The target was a putative pre-16S rRNA nuclease from Pseudomonadota: MKTINLCENTDFPNKIGKGNRILGIDPGKKNIGISISDPNQKIATPLKIIFMKKFKKFIEDLNRVIMDYEIKGIVVGNPINMDGSIGPRSQSAKDFAQNISKMTNLPITLWDERLSSDGAFSLMDELDINSSKKTKKLDQHAAAFILQGYLDFLNK

The starting design was a minibinder of 67 residues: NHKIRRLLRIMQRLYKEHSEFFERELGEFLARGGSPDNIPEWTTLVNLKNLIFFFKEVIDELERRLQ

Predicted complex (target, then binder):
């Protein structure tokens, strides 16, 4: 029986336990960014980009990563509007996370992308650091910023 | 330029923490006989190094803006 296990940020650690790796997901586009924590849940590292053409294929690829790295929980970015309101992208991210939780049988939590690495992602965008648009470096690392923000919250 | 300085502090912290983690992980990897042929572990180390380099690039740009 498949169930949805969407957790509050503060309950999530109880569901996954210490010593286990956490997966971070940047849900926003066709190129889905994936990041991974160390087992001590301190440092987020980019892992890969998965192209999302069909959800079923994406889940197959995701389950492979979950198996290979023994992942016990997932953090999905929540693109809340900068003013704090819930927009269509945030609702879509919630729906996406619920489907992932159901299809992976793992606990999942949403993390406010405004708080990714203490708001660094939003600050870089506001300050136009990635202005060339040709540097895909920020997009390649976005999932790591999301996960790192959650890990920093968890370890306060 | 409060926002530039705030972002700089965040990037410097991430750079330091990830660099320290990288050095420990690389050292442990080599100590157990690891090599570039150990693809999952090696790929993780390469990805971590690329992220650290990205932090440094952002730090350098921010420092230029403060001059």
């Amino acid at each position: 029986m498949k169930t949805i296990n969407l957790c509050e940020n503060t309950d999530f650690p109880n569901k996954i336990g210490k010593g286990n790796r956490i997966l971070g997901i940047d849900p926003g586009k066709k190129n889905i960014g994936i990041s991974i924590s160390d087992p001590n849940q301190k440092i987020a590292t980019p892992l890969k980009i998965i192209f999302m053409k069909k959800f079923k294929k994406f889940i197959e690829d995701l389950n492979r990563v979950i198996m290979d790295y023994e992942i016990k929980g997932i953090v999905v970015g929540n693109p809340i509007n900068m003013d704090g309101s819930i927009g269509p992208r945030s609702q879509s991210a919630k729906d996406f996370a619920q489907n992932i939780s159901k299809m992976t049988n793992l606990p999942i939590t949403l993390w406010d992308e405004r708080l990714s690495s203490d708001g660094a992602f939003s600050l870089m965008d506001e300050l136009d650091i990635n202005s060339s648009k040709k540097t895909k470096k920020l997009d390649q690392h976005a999932a790591a910023f999301i996960l790192q923000g959650y890990l920093d919250f968890l370890n306060k | 330029n409060h926002k530039i300085r705030r972002l700089l502090r965040i990037m410097q912290r991430l750079y330091k923490e990830h660099s320290e983690f990288f050095e420990r992980e690389l050292g442990e990897f080599l100590a157990r006989g690891g090599s570039p042929d150990n693809i999952p572990e090696w790929t993780t180390l390469v990805n971590l190094k690329n992220l650290i380099f990205f932090f440094k690039e952002v730090i350098d740009e921010l420092e230029r803006r403060l001059q």

Two binder helices met the site. On the first, I4, L7 and I10 lay along a largely nonpolar target patch (A120, L123, M124 and L127), while H18 and F21 gathered around target I43. On the second, N47 hydrogen-bonded to the backbone of target P46 and L47, and L51, F54 and F55 covered the surface around target H141 and F145. Binder K3, R13 and E57 formed salt bridges with target E126, D152 and K137, respectively. All structures, and all effects of mutations on binding, were computed rather than measured.

## Design 1

With R to K at position 6 and F to L at position 21, the binder was expected to bind less tightly than the starting design. K6 rested on target L123 as arginine had, but L21 kept only target I43 and lost D38. The smaller side chain at position 21 was the likelier cause, although the mutations were not separated.

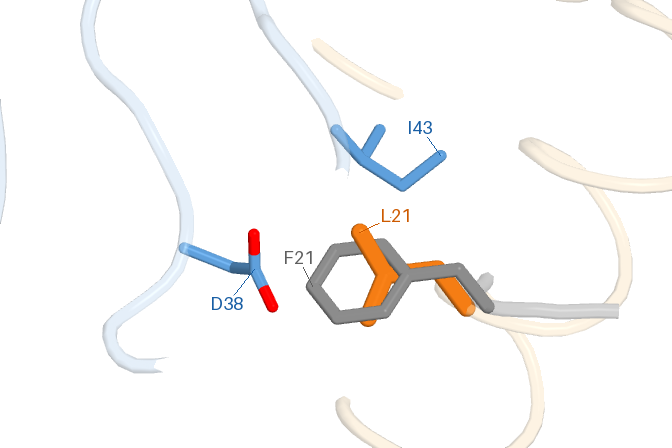
F to L at position 21 near target D38 and I43, with the old side chain gray, the new one orange and target residues blue. In every panel, a dashed line is a polar contact in that particular model; the text goes by what most predictions agree on, which may be fewer bonds.

## Design 2

Given E to W at position 17 and F to Q at position 54, the design was expected to fall far short of the start. Position 17 only grazed the target in either form. F54 had packed against target M124, K137, L138, H141 and F145, whereas the polar glutamine merely brushed L138 and H141. Glutamine may have suited this surface poorly, but the bulky tryptophan could also have contributed.

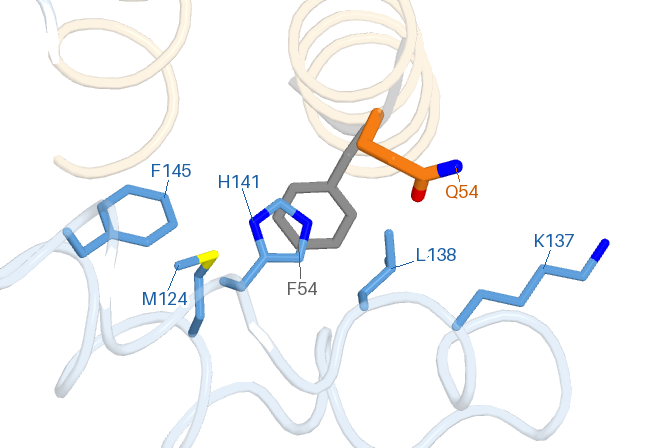
F to Q at position 54 among target M124, K137, L138, H141 and F145.

## Design 3

After F to M at position 21, predicted affinity was greatly diminished relative to the start. Methionine touched target D38 and I43 just as phenylalanine had, so the contacts did not explain the loss. Together with design 1, the result suggested that a flat, rigid ring fitted here better than an aliphatic chain.

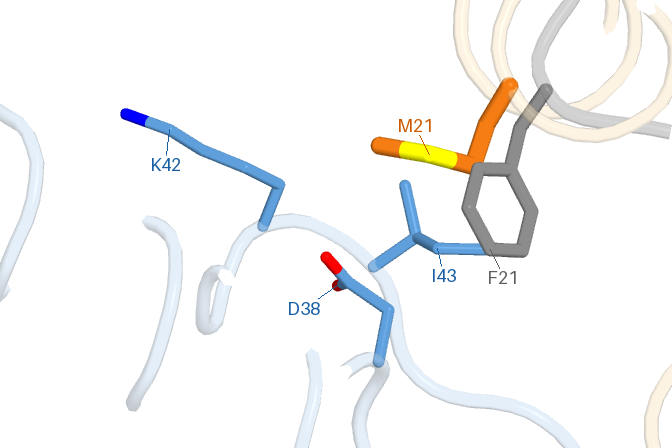
F to M at position 21 beside target D38, K42 and I43.

## Design 4

Changing R to H at position 6 and L to I at position 51 was predicted to be roughly neutral for binding. H6 still met target L123, and isoleucine, an isomer of leucine, preserved the packing on target P46 and H141. A new salt bridge from binder R13 to target D118 brought no evident benefit, and neither mutation was kept.

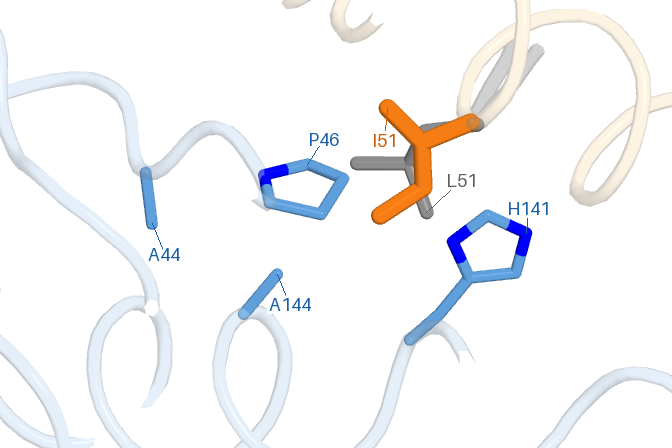
L to I at position 51 near target A44, P46, H141 and A144.

## Design 5

With L to P at position 62, the binder was expected to bind far less tightly than the start. L62 had only skimmed target I129, yet the mutant could not be placed reliably on the target. Proline lacks the amide hydrogen needed for helical hydrogen bonding, so it probably disturbed the second helix.

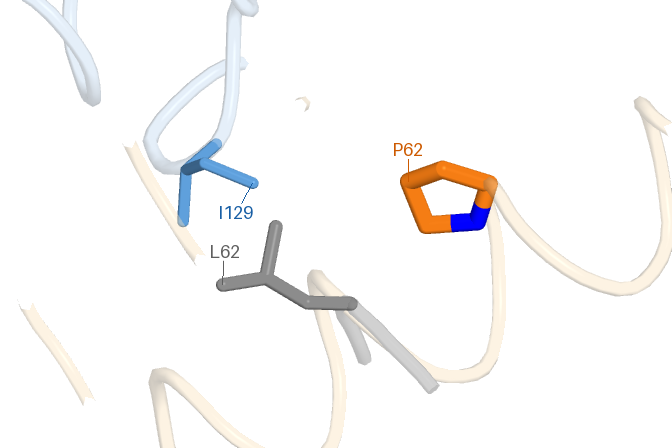
L to P at position 62 near target I129, with the mutant laid onto the earlier design's pose.

## Design 6

Given R to M at position 6 and F to T at position 54, the design was expected to roughly equal the start, which remained the best design so far. M6 loosened from target L123, and T54 retained only target H141 from the ring's broad footprint. New packing of binder I10 on target S117 and binder L48 on target T45 may have compensated. Loss of the ring alone therefore seemed insufficient to explain design 2.

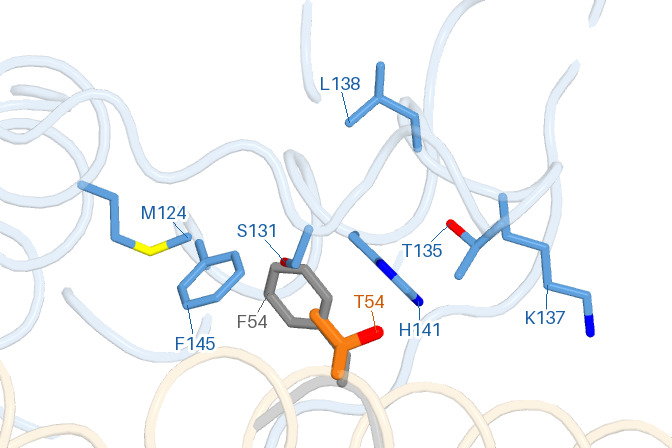
F to T at position 54, with target residues including M124, K137, L138, H141 and F145.

## Design 7

After I to D at position 10 and F to L at position 21, predicted affinity fell below that of the start. I10 had packed against target D118 and A120, whereas aspartate hardly reached D118 and brought a like charge near it. L21 again lost target D38. Either mutation could have been responsible.

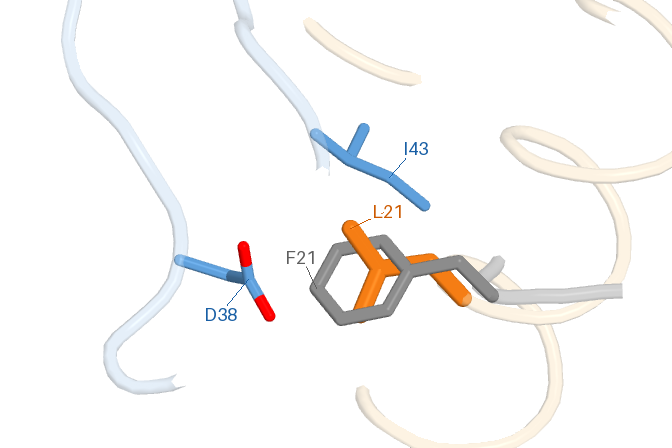
F to L at position 21 beside target D38 and I43.

## Design 8

Changing L to H at position 51 was a predicted gain for binding. On the second helix, histidine preserved leucine's packing on target P46 and H141, reached A144 and formed a hydrogen bond with H141. An imidazole ring can both pack and hydrogen-bond, which plausibly gave it an advantage over leucine and isoleucine. This became the best design so far, and H51 was carried forward.

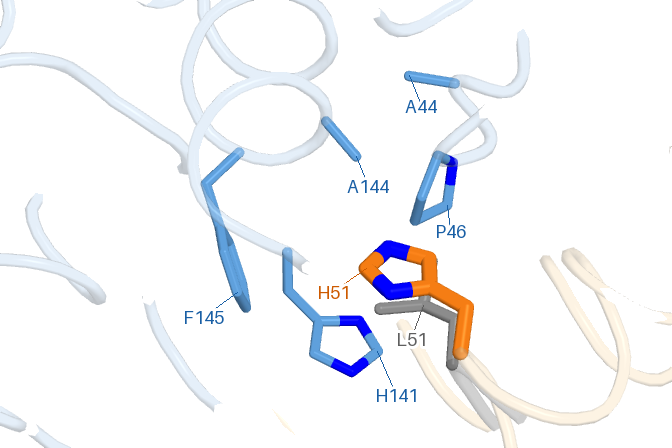
L to H at position 51 among target A44, P46, H141, A144 and F145.

## Design 9

With E to D at position 57, the binder was expected to bind about as tightly as design 8. The shorter acid gave up the salt bridge to target K137 and lay against target K134 instead. That bridge thus appeared dispensable, perhaps because another lysine was close by. The mutation was not kept.

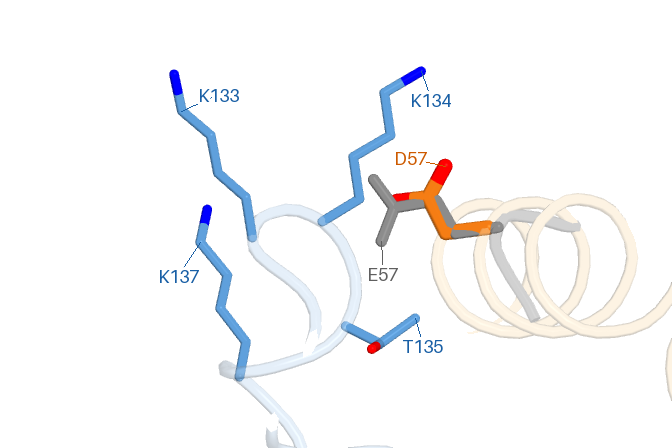
E to D at position 57 near target K133, K134, T135 and K137.

## Design 10

Given I to E at position 4, the design was expected to match design 8 and did not replace it. Both side chains, near the start of the first helix, leaned on target L127. The methylene groups of glutamate may have supplied all the nonpolar surface this contact required.

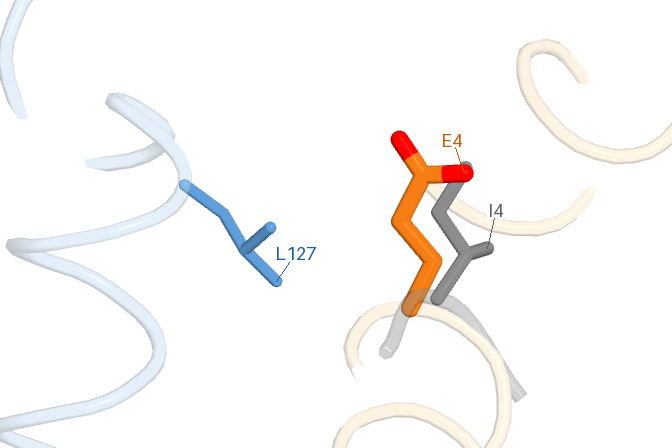
I to E at position 4 beside target L127.

## Design 11

After R to Y at position 6 and F to D at position 55, predicted affinity was lower than in design 8. Tyrosine kept arginine's packing on target L123 and its hydrogen bond to the backbone of target D118. Aspartate, however, largely withdrew from target F145, on which F55 had rested. Binder L7 also lost target L127, and binder H18 lost its bond to the backbone of target A44. Replacing an aromatic contact with a charge was the more plausible cause, though it was not tested alone.

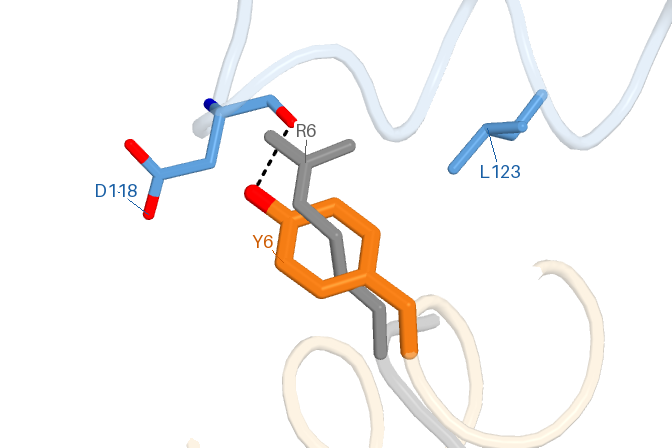
R to Y at position 6 near target D118 and L123.

## Design 12

Changing L to W at position 14 and H to Q at position 18 was a large predicted loss relative to design 8. L14 had packed on target Q148, and tryptophan added target A120, F145 and a hydrogen bond to D152. Q18 stayed on target I43 but bonded to Q148 instead of the A44 backbone.

Other contacts appeared elsewhere, but binder M11 lost target F145, and binder V58 and L62 lost target I129. The large indole may have displaced its neighbors, or the backbone bond may have mattered. More contacts at one position did not ensure a better interface.

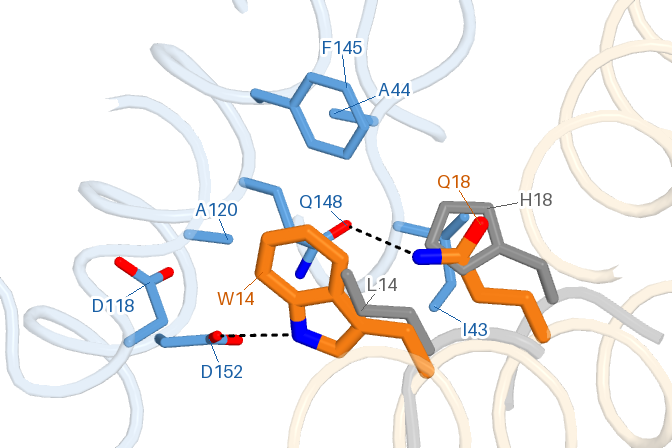
L to W at position 14 and H to Q at position 18, with target residues including I43, A44, F145, Q148 and D152.

## Design 13

With I to H at position 10 and E to Q at position 57, the binder was expected to bind about as tightly as design 8. H10 kept the packing on target D118 and A120 and added a hydrogen bond to D118. Q57 replaced the salt bridge to target K137 with a hydrogen bond. Binder K3 and L7 lost target L127, and binder R6 lost target L123, so gains and losses may have canceled. Neither mutation was kept.

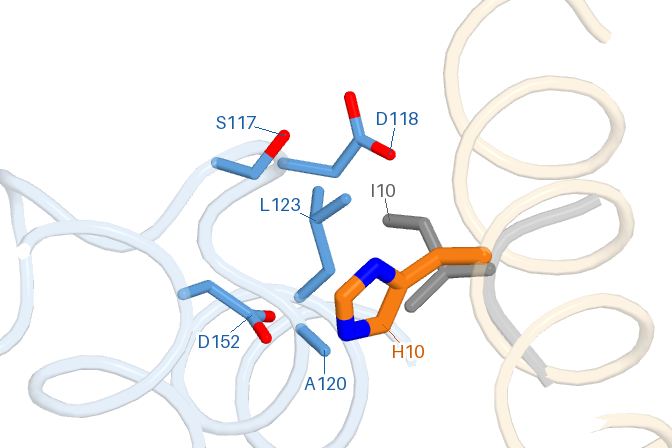
I to H at position 10 near target S117, D118, A120, L123 and D152.

## Design 14

Given S to T at position 35 and T to I at position 44, the design was expected to surpass design 8 in binding. Position 35, in a loop, had no lasting target contact before or after. On the second helix, T44 had only brushed target T45 and Y69, whereas isoleucine packed against target I36 and Y69. A larger, nonpolar side chain probably suited these neighbors, although its effect was not isolated. Both mutations were carried forward in the new best design so far.

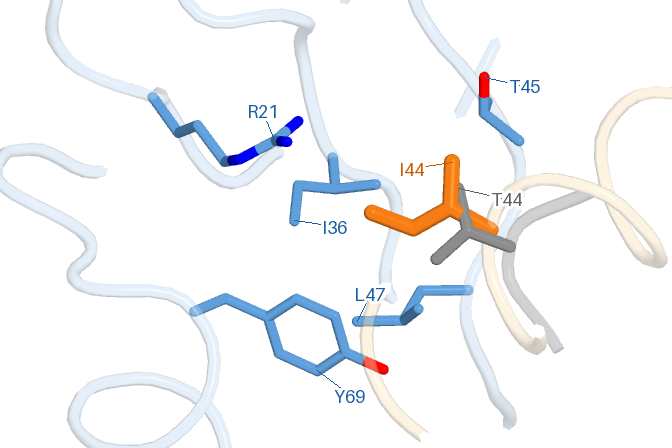
T to I at position 44 among target R21, I36, T45, L47 and Y69.

## Design 15

After I to L at position 4, predicted affinity stayed near that of design 14. Leucine met target L127 as isoleucine had. Binder V58 took over from M11 against target M124, and binder R65 gained a hydrogen bond to the backbone of target D128. Position 4 again appeared tolerant, and the mutation was not kept.

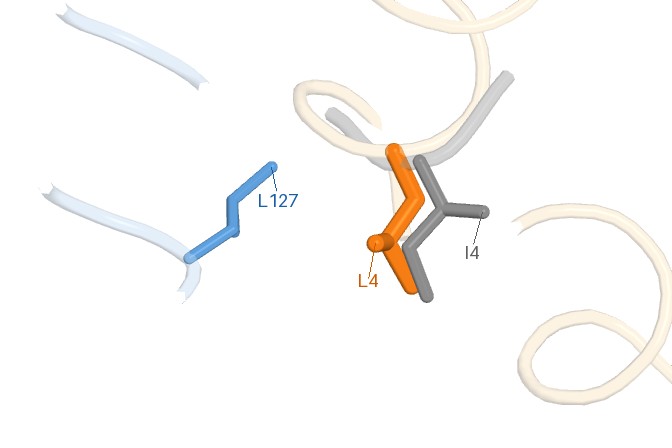
I to L at position 4 beside target L127.

## Design 16

Changing I to L at position 4 and I to G at position 39 was predicted to be about neutral, leaving design 14 in place. L4 again rested on target L127, while glycine removed a faint contact with target Y69. Glycine usually weakens helices, but it may have cost little so near the beginning of the second helix.

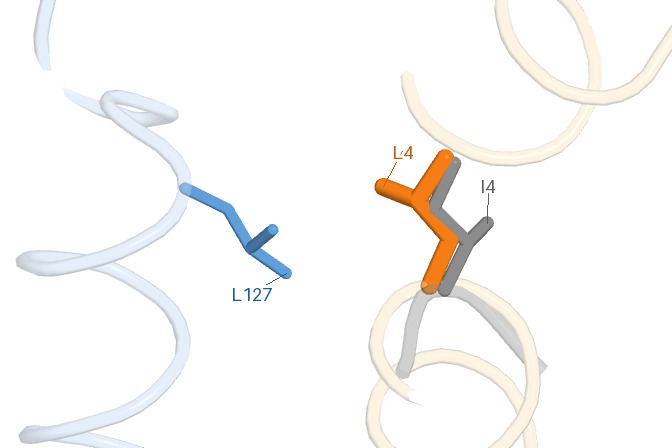
I to L at position 4 next to target L127.

## Design 17

With F to D at position 53 and D to E at position 60, the binder was expected to bind about as tightly as design 14. Neither residue at position 53 engaged the target consistently, and the longer E60 only just reached target K134, where aspartate had made no stable contact. Both positions seemed peripheral, and neither mutation was kept.

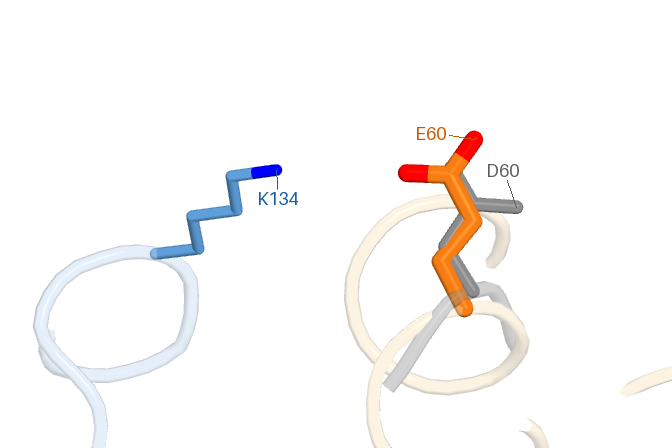
D to E at position 60 near target K134.

## Design 18

Given F to W at position 22, the design was expected to roughly equal design 14. Neither ring on the first helix held a contact with the target, which probably explained the tolerance. Binder I44 gained packing on target T45 without evident benefit, and the mutation was not kept.

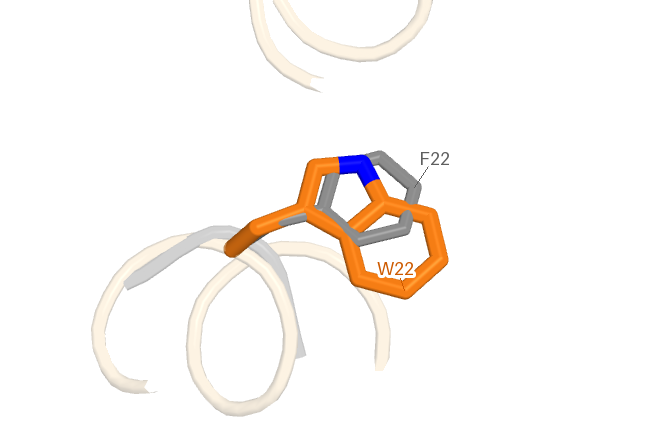
F to W at position 22, with no target residue close enough to be drawn.

## What the predictions favored

Design 14 was the best overall and was predicted to bind better than the start. It carried S to T at position 35, T to I at position 44 and L to H at position 51: NHKIRRLLRIMQRLYKEHSEFFERELGEFLARGGTPDNIPEWTILVNLKNHIFFFKEVIDELERRLQ

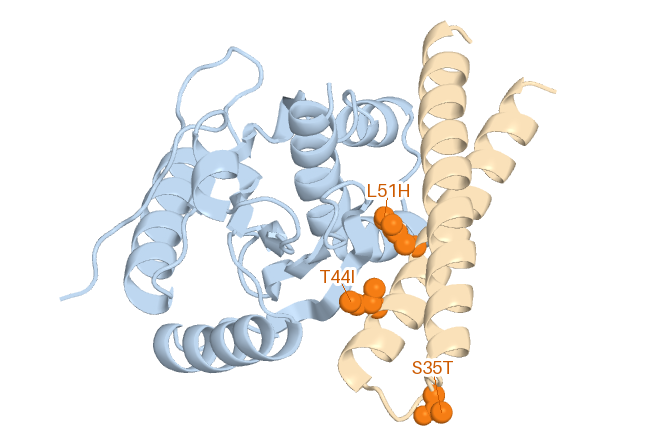
The final complex, with the target pale blue, the binder pale orange and the side chains that differ from the start as orange spheres.

On the binder's second helix, the predictions favored histidine at position 51, where it could both pack on and hydrogen-bond to target H141. With less certainty, because the mutations came in pairs, they favored a nonpolar side chain at position 44 against target I36 and Y69, and an aromatic one at position 55 against target F145. On the first helix, they favored phenylalanine at position 21 against target D38 and I43, along with retention of the L14 and H18 pair. Binder L7, M11, R13 and N47 also contributed to the modelled interface but were never varied.

Binder positions 4, 6 and 57 accepted several kinds of side chain, and positions 22, 39, 53 and 60 tolerated the replacements tried. Histidine at position 10 and threonine at position 54 were each accommodated alongside another mutation.

The predictions argued against proline within the helix at position 62 and against aliphatic replacements for F21. They also disfavored designs with aspartate at position 10 or 55, tryptophan at position 14 or 17, or glutamine at position 18 or 54, although none of these was examined alone.